# Side-chain replacements in a minibinder against a bacterial cytotoxin

Target, a bacterial cytotoxin: MYKLKVPNDIAELIRNMHPYLKKKVRASLQTILSDPYSGKALKDELADLRSFRVGRFRVIYRISDQKLIEIVAIGPRENIYEETFRLLKRK

Starting binder: HNEDEKEDLKKGIEKFLRFLKRKLKSFDPEMRKKVRKLIKIFEEGKLSEEEKKKVMIKAQFDLLRYFLKARLKNGKKYVVFDGLDWIDQ

Backbone model:
């Protein structure tokens, strides 16, 4: 069974989200935990990551060797890949 | 118990505002100004329920982006969860 590694500030934000968005995020995380490879494998500089599509937003995550799913980013599809790429290129 | 959509929205907004106030001193100056303005807009009670929903959702996405950027700059603590019950607590 996979466990979920979440940045502390993001976890706190998710707990405090508007119920509509929270329901969507919860459903997304449930699917990812049940089927970690269901997200689209990203390419090139993001090859270590996967993207799970939920309507207008994406959950960017990494699957680790210890049955751990690391949440990297969550956000609107318009920005998320470019922002994730820029942030991961930084040290 | 359906949580009445209106009561759930109100409680969700109150919880979100409390979270923003708790985190206020941890934001950089630019974000702190935005968050103070957001809090004022909700507390003044001028928004319709639909406007409140739109503003809150946008703010939550802006915060997700902010925390992602802050995590890369400052090193971050993580929590490892088993399951999803923590989301509803």
């Amino acid at each position: 069974m996979y466990k979920l590694k979440v940045p502390n500030d993001i976890a706190e934000l998710i707990r405090n989200m508007h119920p509509y968005l929270k329901k969507k995020v919860r459903a997304s995380l449930q699917t990812i935990l049940s089927d970690p490879y269901s997200g689209k494998a990203l390419k090139d500089e993001l090859a270590d990551l996967r993207s799970f599509r939920v309507g207008r937003f994406r959950v960017i995550y990494r699957i680790s060797d210890q049955k751990l799913i690391e949440i990297v980013a969550i956000g609107p599809r318009e920005n998320i890949y470019e922002e994730t790429f820029r942030l991961l290129k930084r040290k | 118990h359906n949580e009445d959509e209106k009561e759930d929205l109100k409680k969700g907004i109150e919880k979100f505002l409390r979270f923003l106030k708790r985190k206020l001193k941890s934001f950089d100056p630019e974000m702190r100004k935005k968050v103070r303005k957001l809090i004022k807009i909700f507390e003044e009670g001028k928004l319709s329920e639909e406007e409140k929903k739109k503003v809150m959702i946008k703010a939550q996405f802006d915060l997700l982006r902010y925390f992602l950027k802050a995590r890369l700059k400052n090193g971050k603590k993580y929590v490892v969860f088993d399951g999803l019950d923590w989301i509803d607590q």

Every structure and binding outcome described here comes from computation, not from experiment.

1. Binder Arg65 forms a salt bridge with target Glu83. Is it true that Arg65Lys would leave binding unaffected? Result: Yes, predicted binding is essentially unaffected, and the starting binder remains the working design. Lys65 gives up the bridge and rests against target Pro76 and Asn79, so the ion pair seems dispensable.

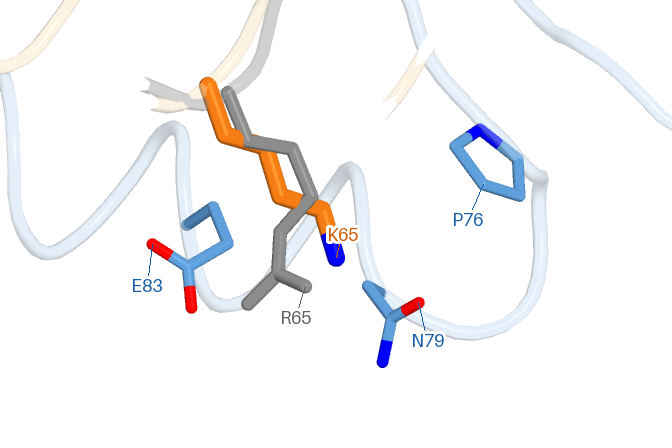
Arg65Lys near target Pro76, Asn79 and Glu83, with the old side chain gray, the new one orange and target residues blue. The close-ups each come from a single predicted structure, whose polar contacts are dashed; the text counts only contacts that most of the models share.

2. In the binder's third helix, Met56 touches target His18, and Phe61 touches target Phe57 and Pro76. Can you tell whether Met56Phe/Phe61Leu affects binding? Result: It doesn't appear to in the model. Phe56 still meets His18 and Leu61 keeps Phe57, while binder Arg65 picks up Pro76, perhaps compensating.

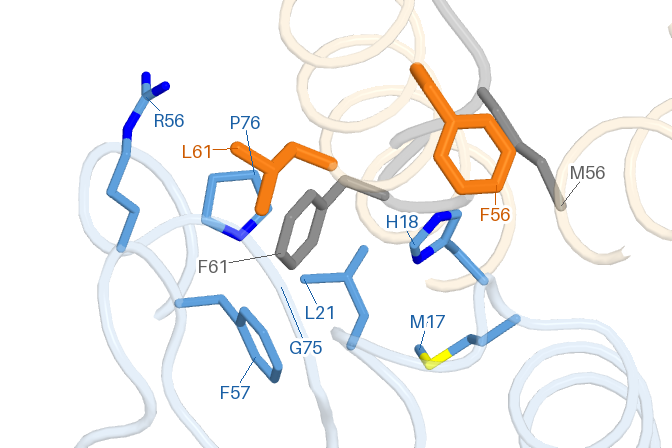
Met56Phe/Phe61Leu with target His18, Phe57 and Pro76.

3. Binder Lys77, in a loop, and Phe81, in the strand, pair their backbones with target Asn8 and Leu4; the ring also touches target Val6 and Ala11. Does Lys77Ile/Phe81Val damage the interface? Result: No, binding is predicted to hold. The ring's contacts go, but both backbone hydrogen bonds survive, and these may matter more than the side chains.

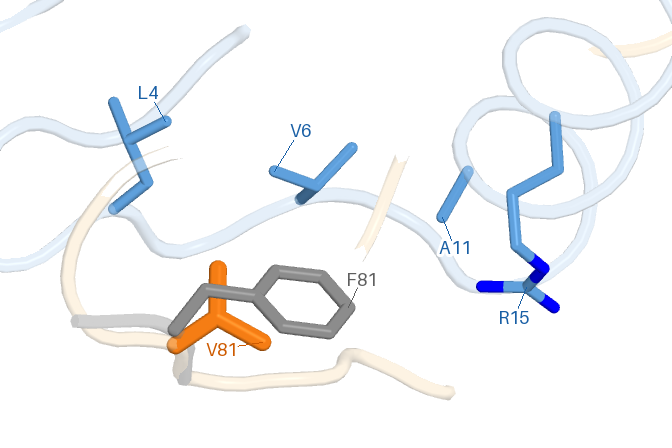
Phe81Val with target Leu4, Val6 and Ala11.

4. Binder Lys77 and Val79 make backbone hydrogen bonds with target Asn8 and Val6. Does Lys77Gln/Val79Ile leave affinity intact? Result: Yes, predicted affinity is intact. The backbone pairing persists, and the extra contacts both new residues make with Asn8 bring no evident benefit.

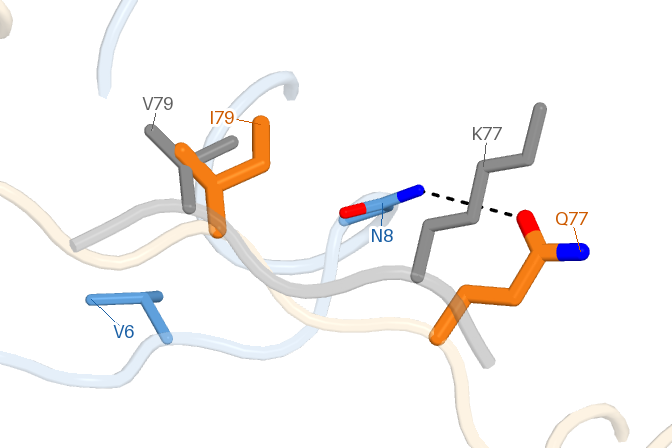
Lys77Gln/Val79Ile with target Val6 and Asn8.

5. Binder Lys69, in the third helix, only grazes target Glu83, while strand residue Tyr78 lies along target Lys5, Val6 and Pro7. How would Lys69Phe/Tyr78Phe change the interaction? Result: It is predicted to change little. Phe69 finds no lasting partner and Phe78 keeps only Lys5, suggesting that the tyrosine hydroxyl is not essential.

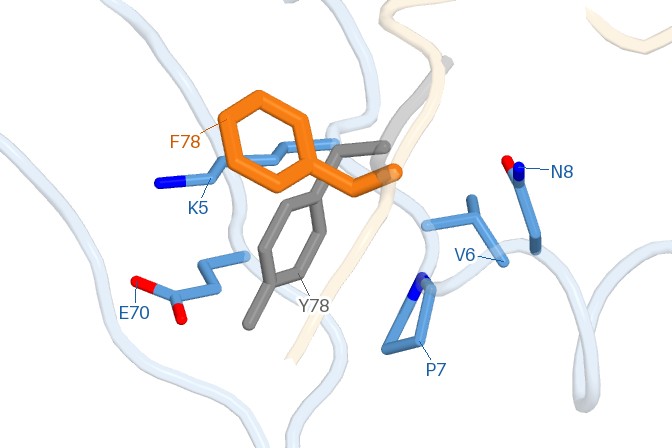
Tyr78Phe with target Lys5, Val6 and Pro7.

6. Binder Phe61 sits against target Phe57 and Pro76. Is it true that Phe61Gln would leave binding unaffected? Result: Yes, computed binding is about the same. Glutamine reaches both partners. Since leucine is also tolerated, this position seems not to need a ring.

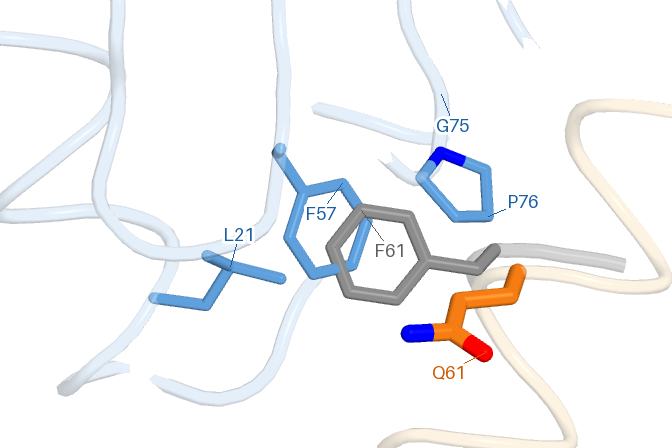
Phe61Gln with target Phe57 and Pro76.

7. Binder Val80 touches target Lys3 and Lys5, and Trp86, in the binder's terminal loop, nestles among target Val6, Ala11, Ile14 and Arg15. Can you tell whether Val80Ile/Trp86Phe affects binding? Result: The prediction suggests it doesn't. Ile80 keeps the same partners. Phe86 touches target Leu4 and Ala11 and retains a backbone hydrogen bond to Arg15, so a smaller aromatic group apparently suffices.

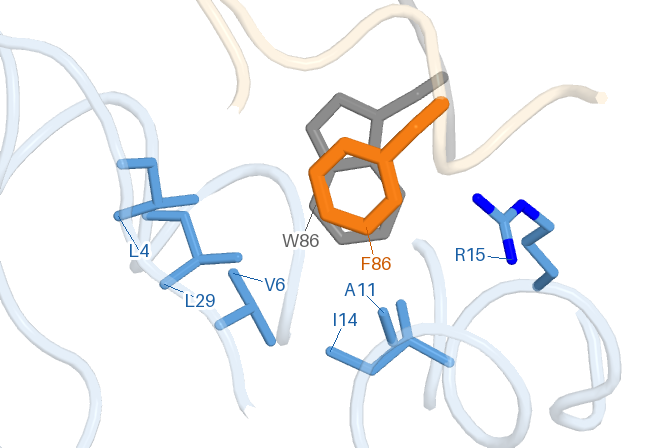
Trp86Phe with target Leu4, Val6, Ala11, Ile14 and Arg15.

8. In the binder's third helix, Lys53 touches target His18 and Tyr20, and Leu68 touches target Ala73 and Leu87. Would Lys53Ala/Leu68Phe damage the interface? Result: No, modelled binding holds. Ala53 loses Tyr20, while Phe68 adds target Glu83 and Thr84. The changes may cancel, or each may matter little.

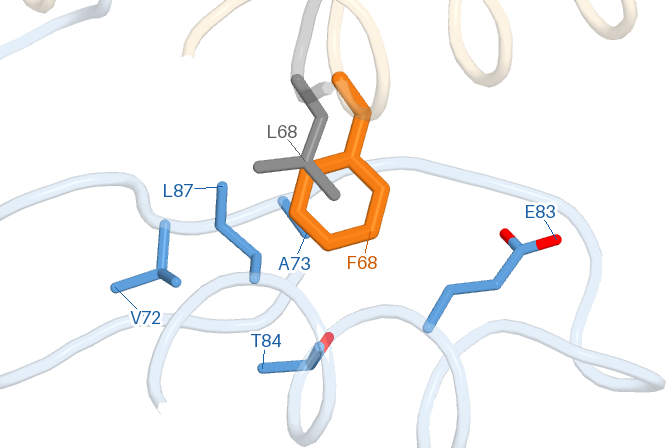
Leu68Phe with target Ala73, Glu83, Thr84 and Leu87.

9. Binder Lys53 lies against target His18 and Tyr20. Does Lys53Ala alone leave affinity intact? Result: Yes, affinity is expected to stay intact, and the working design is still the starting binder. Alanine scarcely reaches His18, which implies that the lysine contributes little on balance.

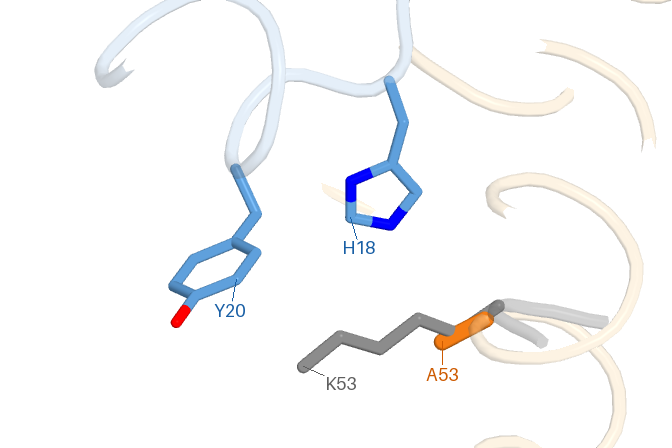
Lys53Ala with target His18 and Tyr20.

10. Binder Lys53 again starts against target His18 and Tyr20. How would Lys53Ser change the interaction? Result: It is predicted to strengthen it greatly, and this becomes the working design. Ser53 hydrogen-bonds to His18, binder Ile57 settles against that histidine, and binder Gln60 bonds to the backbone of target Asn16. Because alanine brings no gain, the likely cause is the hydroxyl on a short side chain rather than removal of the lysine.

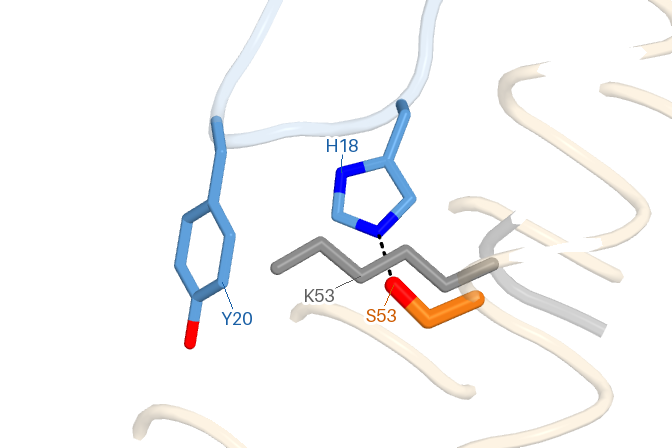
Lys53Ser with target His18 and Tyr20.

11. Binder Phe67, in the third helix, touches target Asp9 and Leu13, and binder Tyr78 covers target Lys5 to Pro7. Is it true that Phe67His/Tyr78Val would leave binding unaffected? Result: No, predicted binding drops. Both positions keep their partners, so their contacts do not explain the loss. Reduced nonpolar surface is plausible, but neither replacement is isolated.

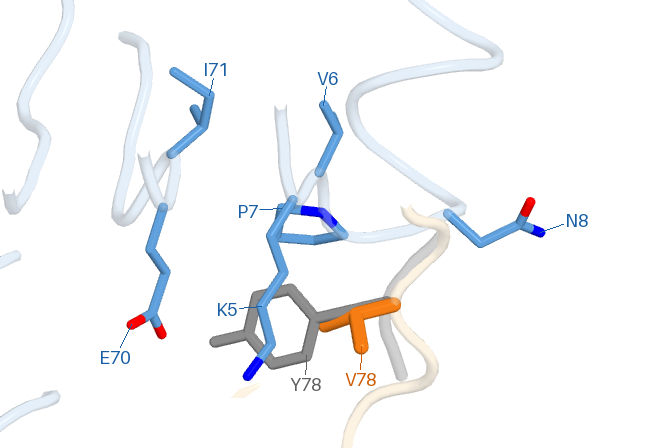
Tyr78Val with target Lys5, Val6 and Pro7.

12. Binder Trp86 lies among target Val6, Ala11, Ile14 and Arg15. Can you tell whether Trp86Asp affects binding? Result: It seems to, as predicted binding weakens sharply. Asp86 forms a salt bridge with Arg15 but loses all the ring's packing. With phenylalanine tolerated here, this largely nonpolar patch appears to need hydrophobic bulk that an ion pair cannot replace.

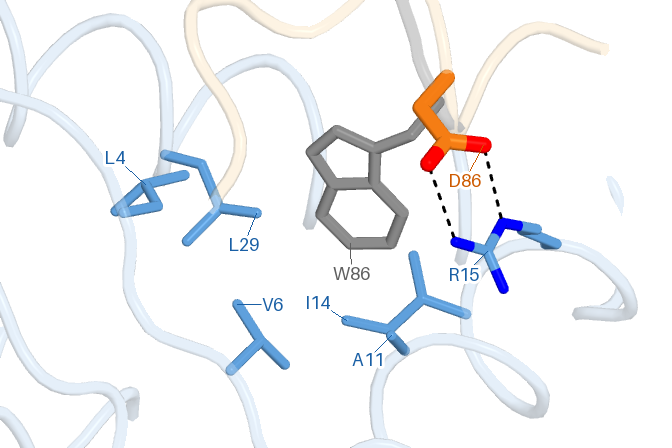
Trp86Asp with target Val6, Ala11, Ile14 and Arg15.

13. Leu9, in the binder's first helix, touches target His18, and binder Leu68 now touches target Ala73 and Glu83. Does Leu9Gln/Leu68Met damage the interface? Result: No, binding is expected to hold. Gln9 keeps His18, and Met68 adds target Leu87. As with phenylalanine, wider packing from position 68 shows no clear advantage.

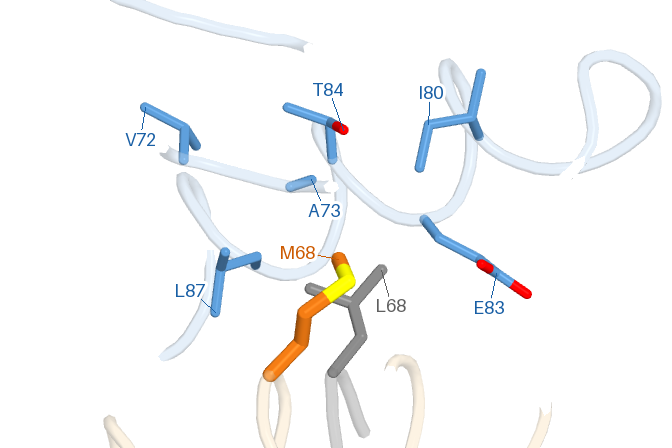
Leu68Met with target Ala73, Glu83 and Leu87.

14. Asp8, in the binder's first helix, just brushes target Pro19, while binder Leu68 rests on target Ala73 and Glu83. Does Asp8Glu/Leu68Asn leave affinity unchanged? Result: No, predicted affinity actually increases, and both replacements join Ser53 in the working design. The longer Glu8 lies against Pro19, and Asn68 hydrogen-bonds to Glu83 and the backbone of target Ile74. Either change, or both, could account for the gain.

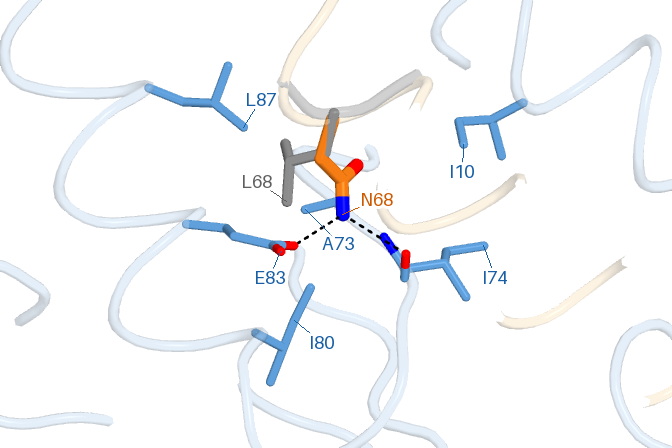
Leu68Asn with target Ala73, Ile74 and Glu83.

15. Binder Leu64, in the third helix, contacts target Leu13, Met17, Ile74 and Gly75, and binder Phe81 touches target Val6 and Ala11. How would Leu64Lys/Phe81Val change the interaction? Result: It is predicted to weaken it greatly. Lys64 forms a salt bridge with target Glu83 but loses Met17 and Gly75, while Val81 touches only target Leu4. Phe81Val is tolerated in design 3, so a charge in the nonpolar site at 64 is the likelier cause, though it is not tested alone.

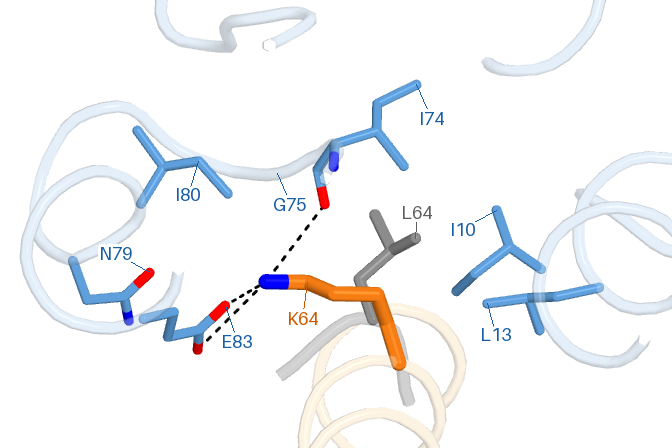
Leu64Lys with target Leu13, Ile74, Gly75 and Glu83.

16. Binder Met56 touches target His18. Farther along that helix, Arg71 touches target Pro7, pairs with target Asp9 and hydrogen-bonds to the backbone of target Val72. Is it true that Met56Val/Arg71Trp would leave binding unaffected? Result: No, computed binding drops. Val56 still meets His18, but Trp71 keeps only Pro7. The lost polar bonds may be responsible, although valine, a poor helix former, could contribute.

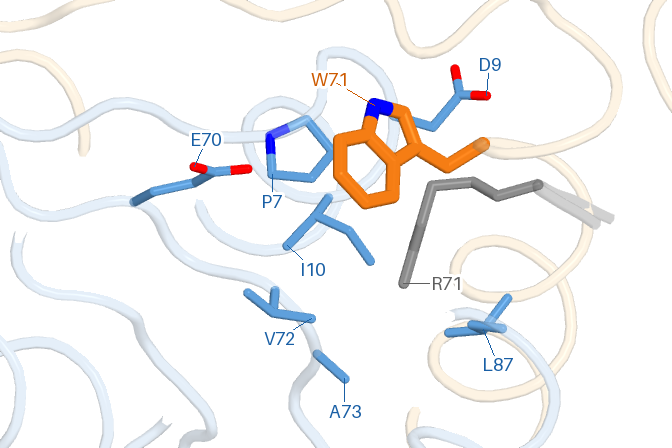
Arg71Trp with target Pro7, Asp9 and Val72.

17. In the binder's third helix, Gln60 touches target Met17 and bonds to the backbones of target Asn16 and His18, while Leu72 meets target Arg86, Leu87 and Arg90. Can you tell whether Gln60Asn/Leu72Ile affects binding? Result: It seems to, as predicted binding improves, and both enter the working design. Asn60 keeps Met17 and the His18 bond, loses Asn16 and adds target Leu21. Ile72 stops packing against Arg90 but keeps a backbone bond to it. A closer fit is possible, though the contacts do not clearly explain the gain.

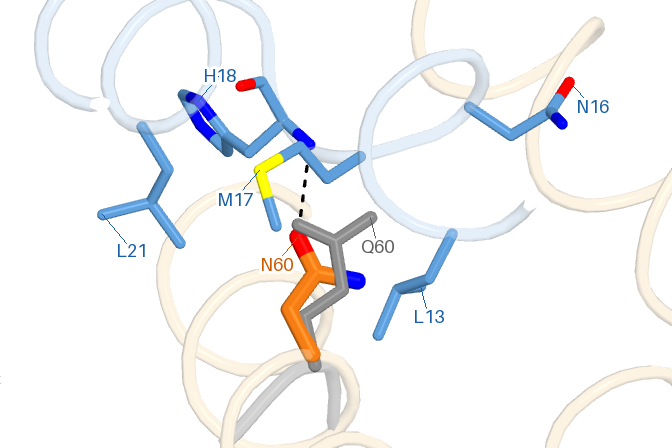
Gln60Asn with target Asn16, Met17, His18 and Leu21.

Design 17 is the best overall. It carries Asp8Glu/Lys53Ser/Gln60Asn/Leu68Asn/Leu72Ile and is predicted to bind far better than the starting binder, with a confidently modelled interface.

Final binder: HNEDEKEELKKGIEKFLRFLKRKLKSFDPEMRKKVRKLIKIFEEGKLSEEEKSKVMIKANFDLLRYFNKARIKNGKKYVVFDGLDWIDQ

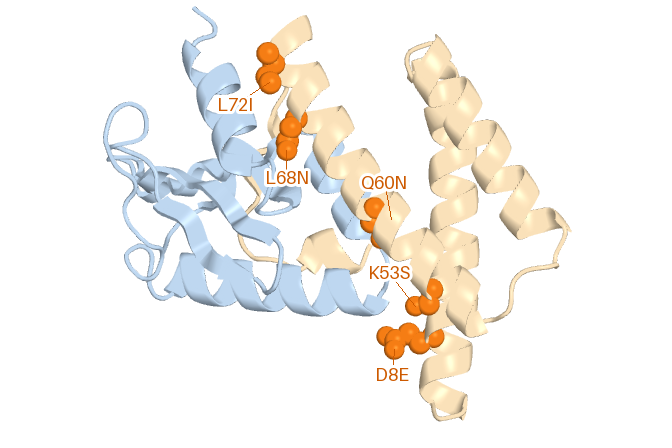
The final complex, with the target pale blue, the binder pale orange and side chains that differ from the start as orange spheres.

Against this target, the predictions favor hydrophobic anchors bordered by well-placed hydrogen bonds. The apparent anchors are binder Leu64, against target Leu13 and Ile74, and an aromatic residue at binder position 86, near target Ala11. The binder strand pairs its backbone with target Leu4 and Val6 and tolerates the nonpolar replacements tried at 79 to 81. Binder positions 61 and 65 also accept some variation.

The clearest polar preference is binder Ser53, bonded to target His18. Binder Glu8 with Asn68, and Asn60 with Ile72, are favored as pairs, each setting a short amide against the target backbone.

The predictions disfavor a charge at binder position 86, and probably at 64, even when it makes a salt bridge. Paired replacements also suggest, less firmly, keeping hydrophobic rings at binder positions 67 and 78, along with Met56 and Arg71, whose side chain reaches the backbone of target Val72.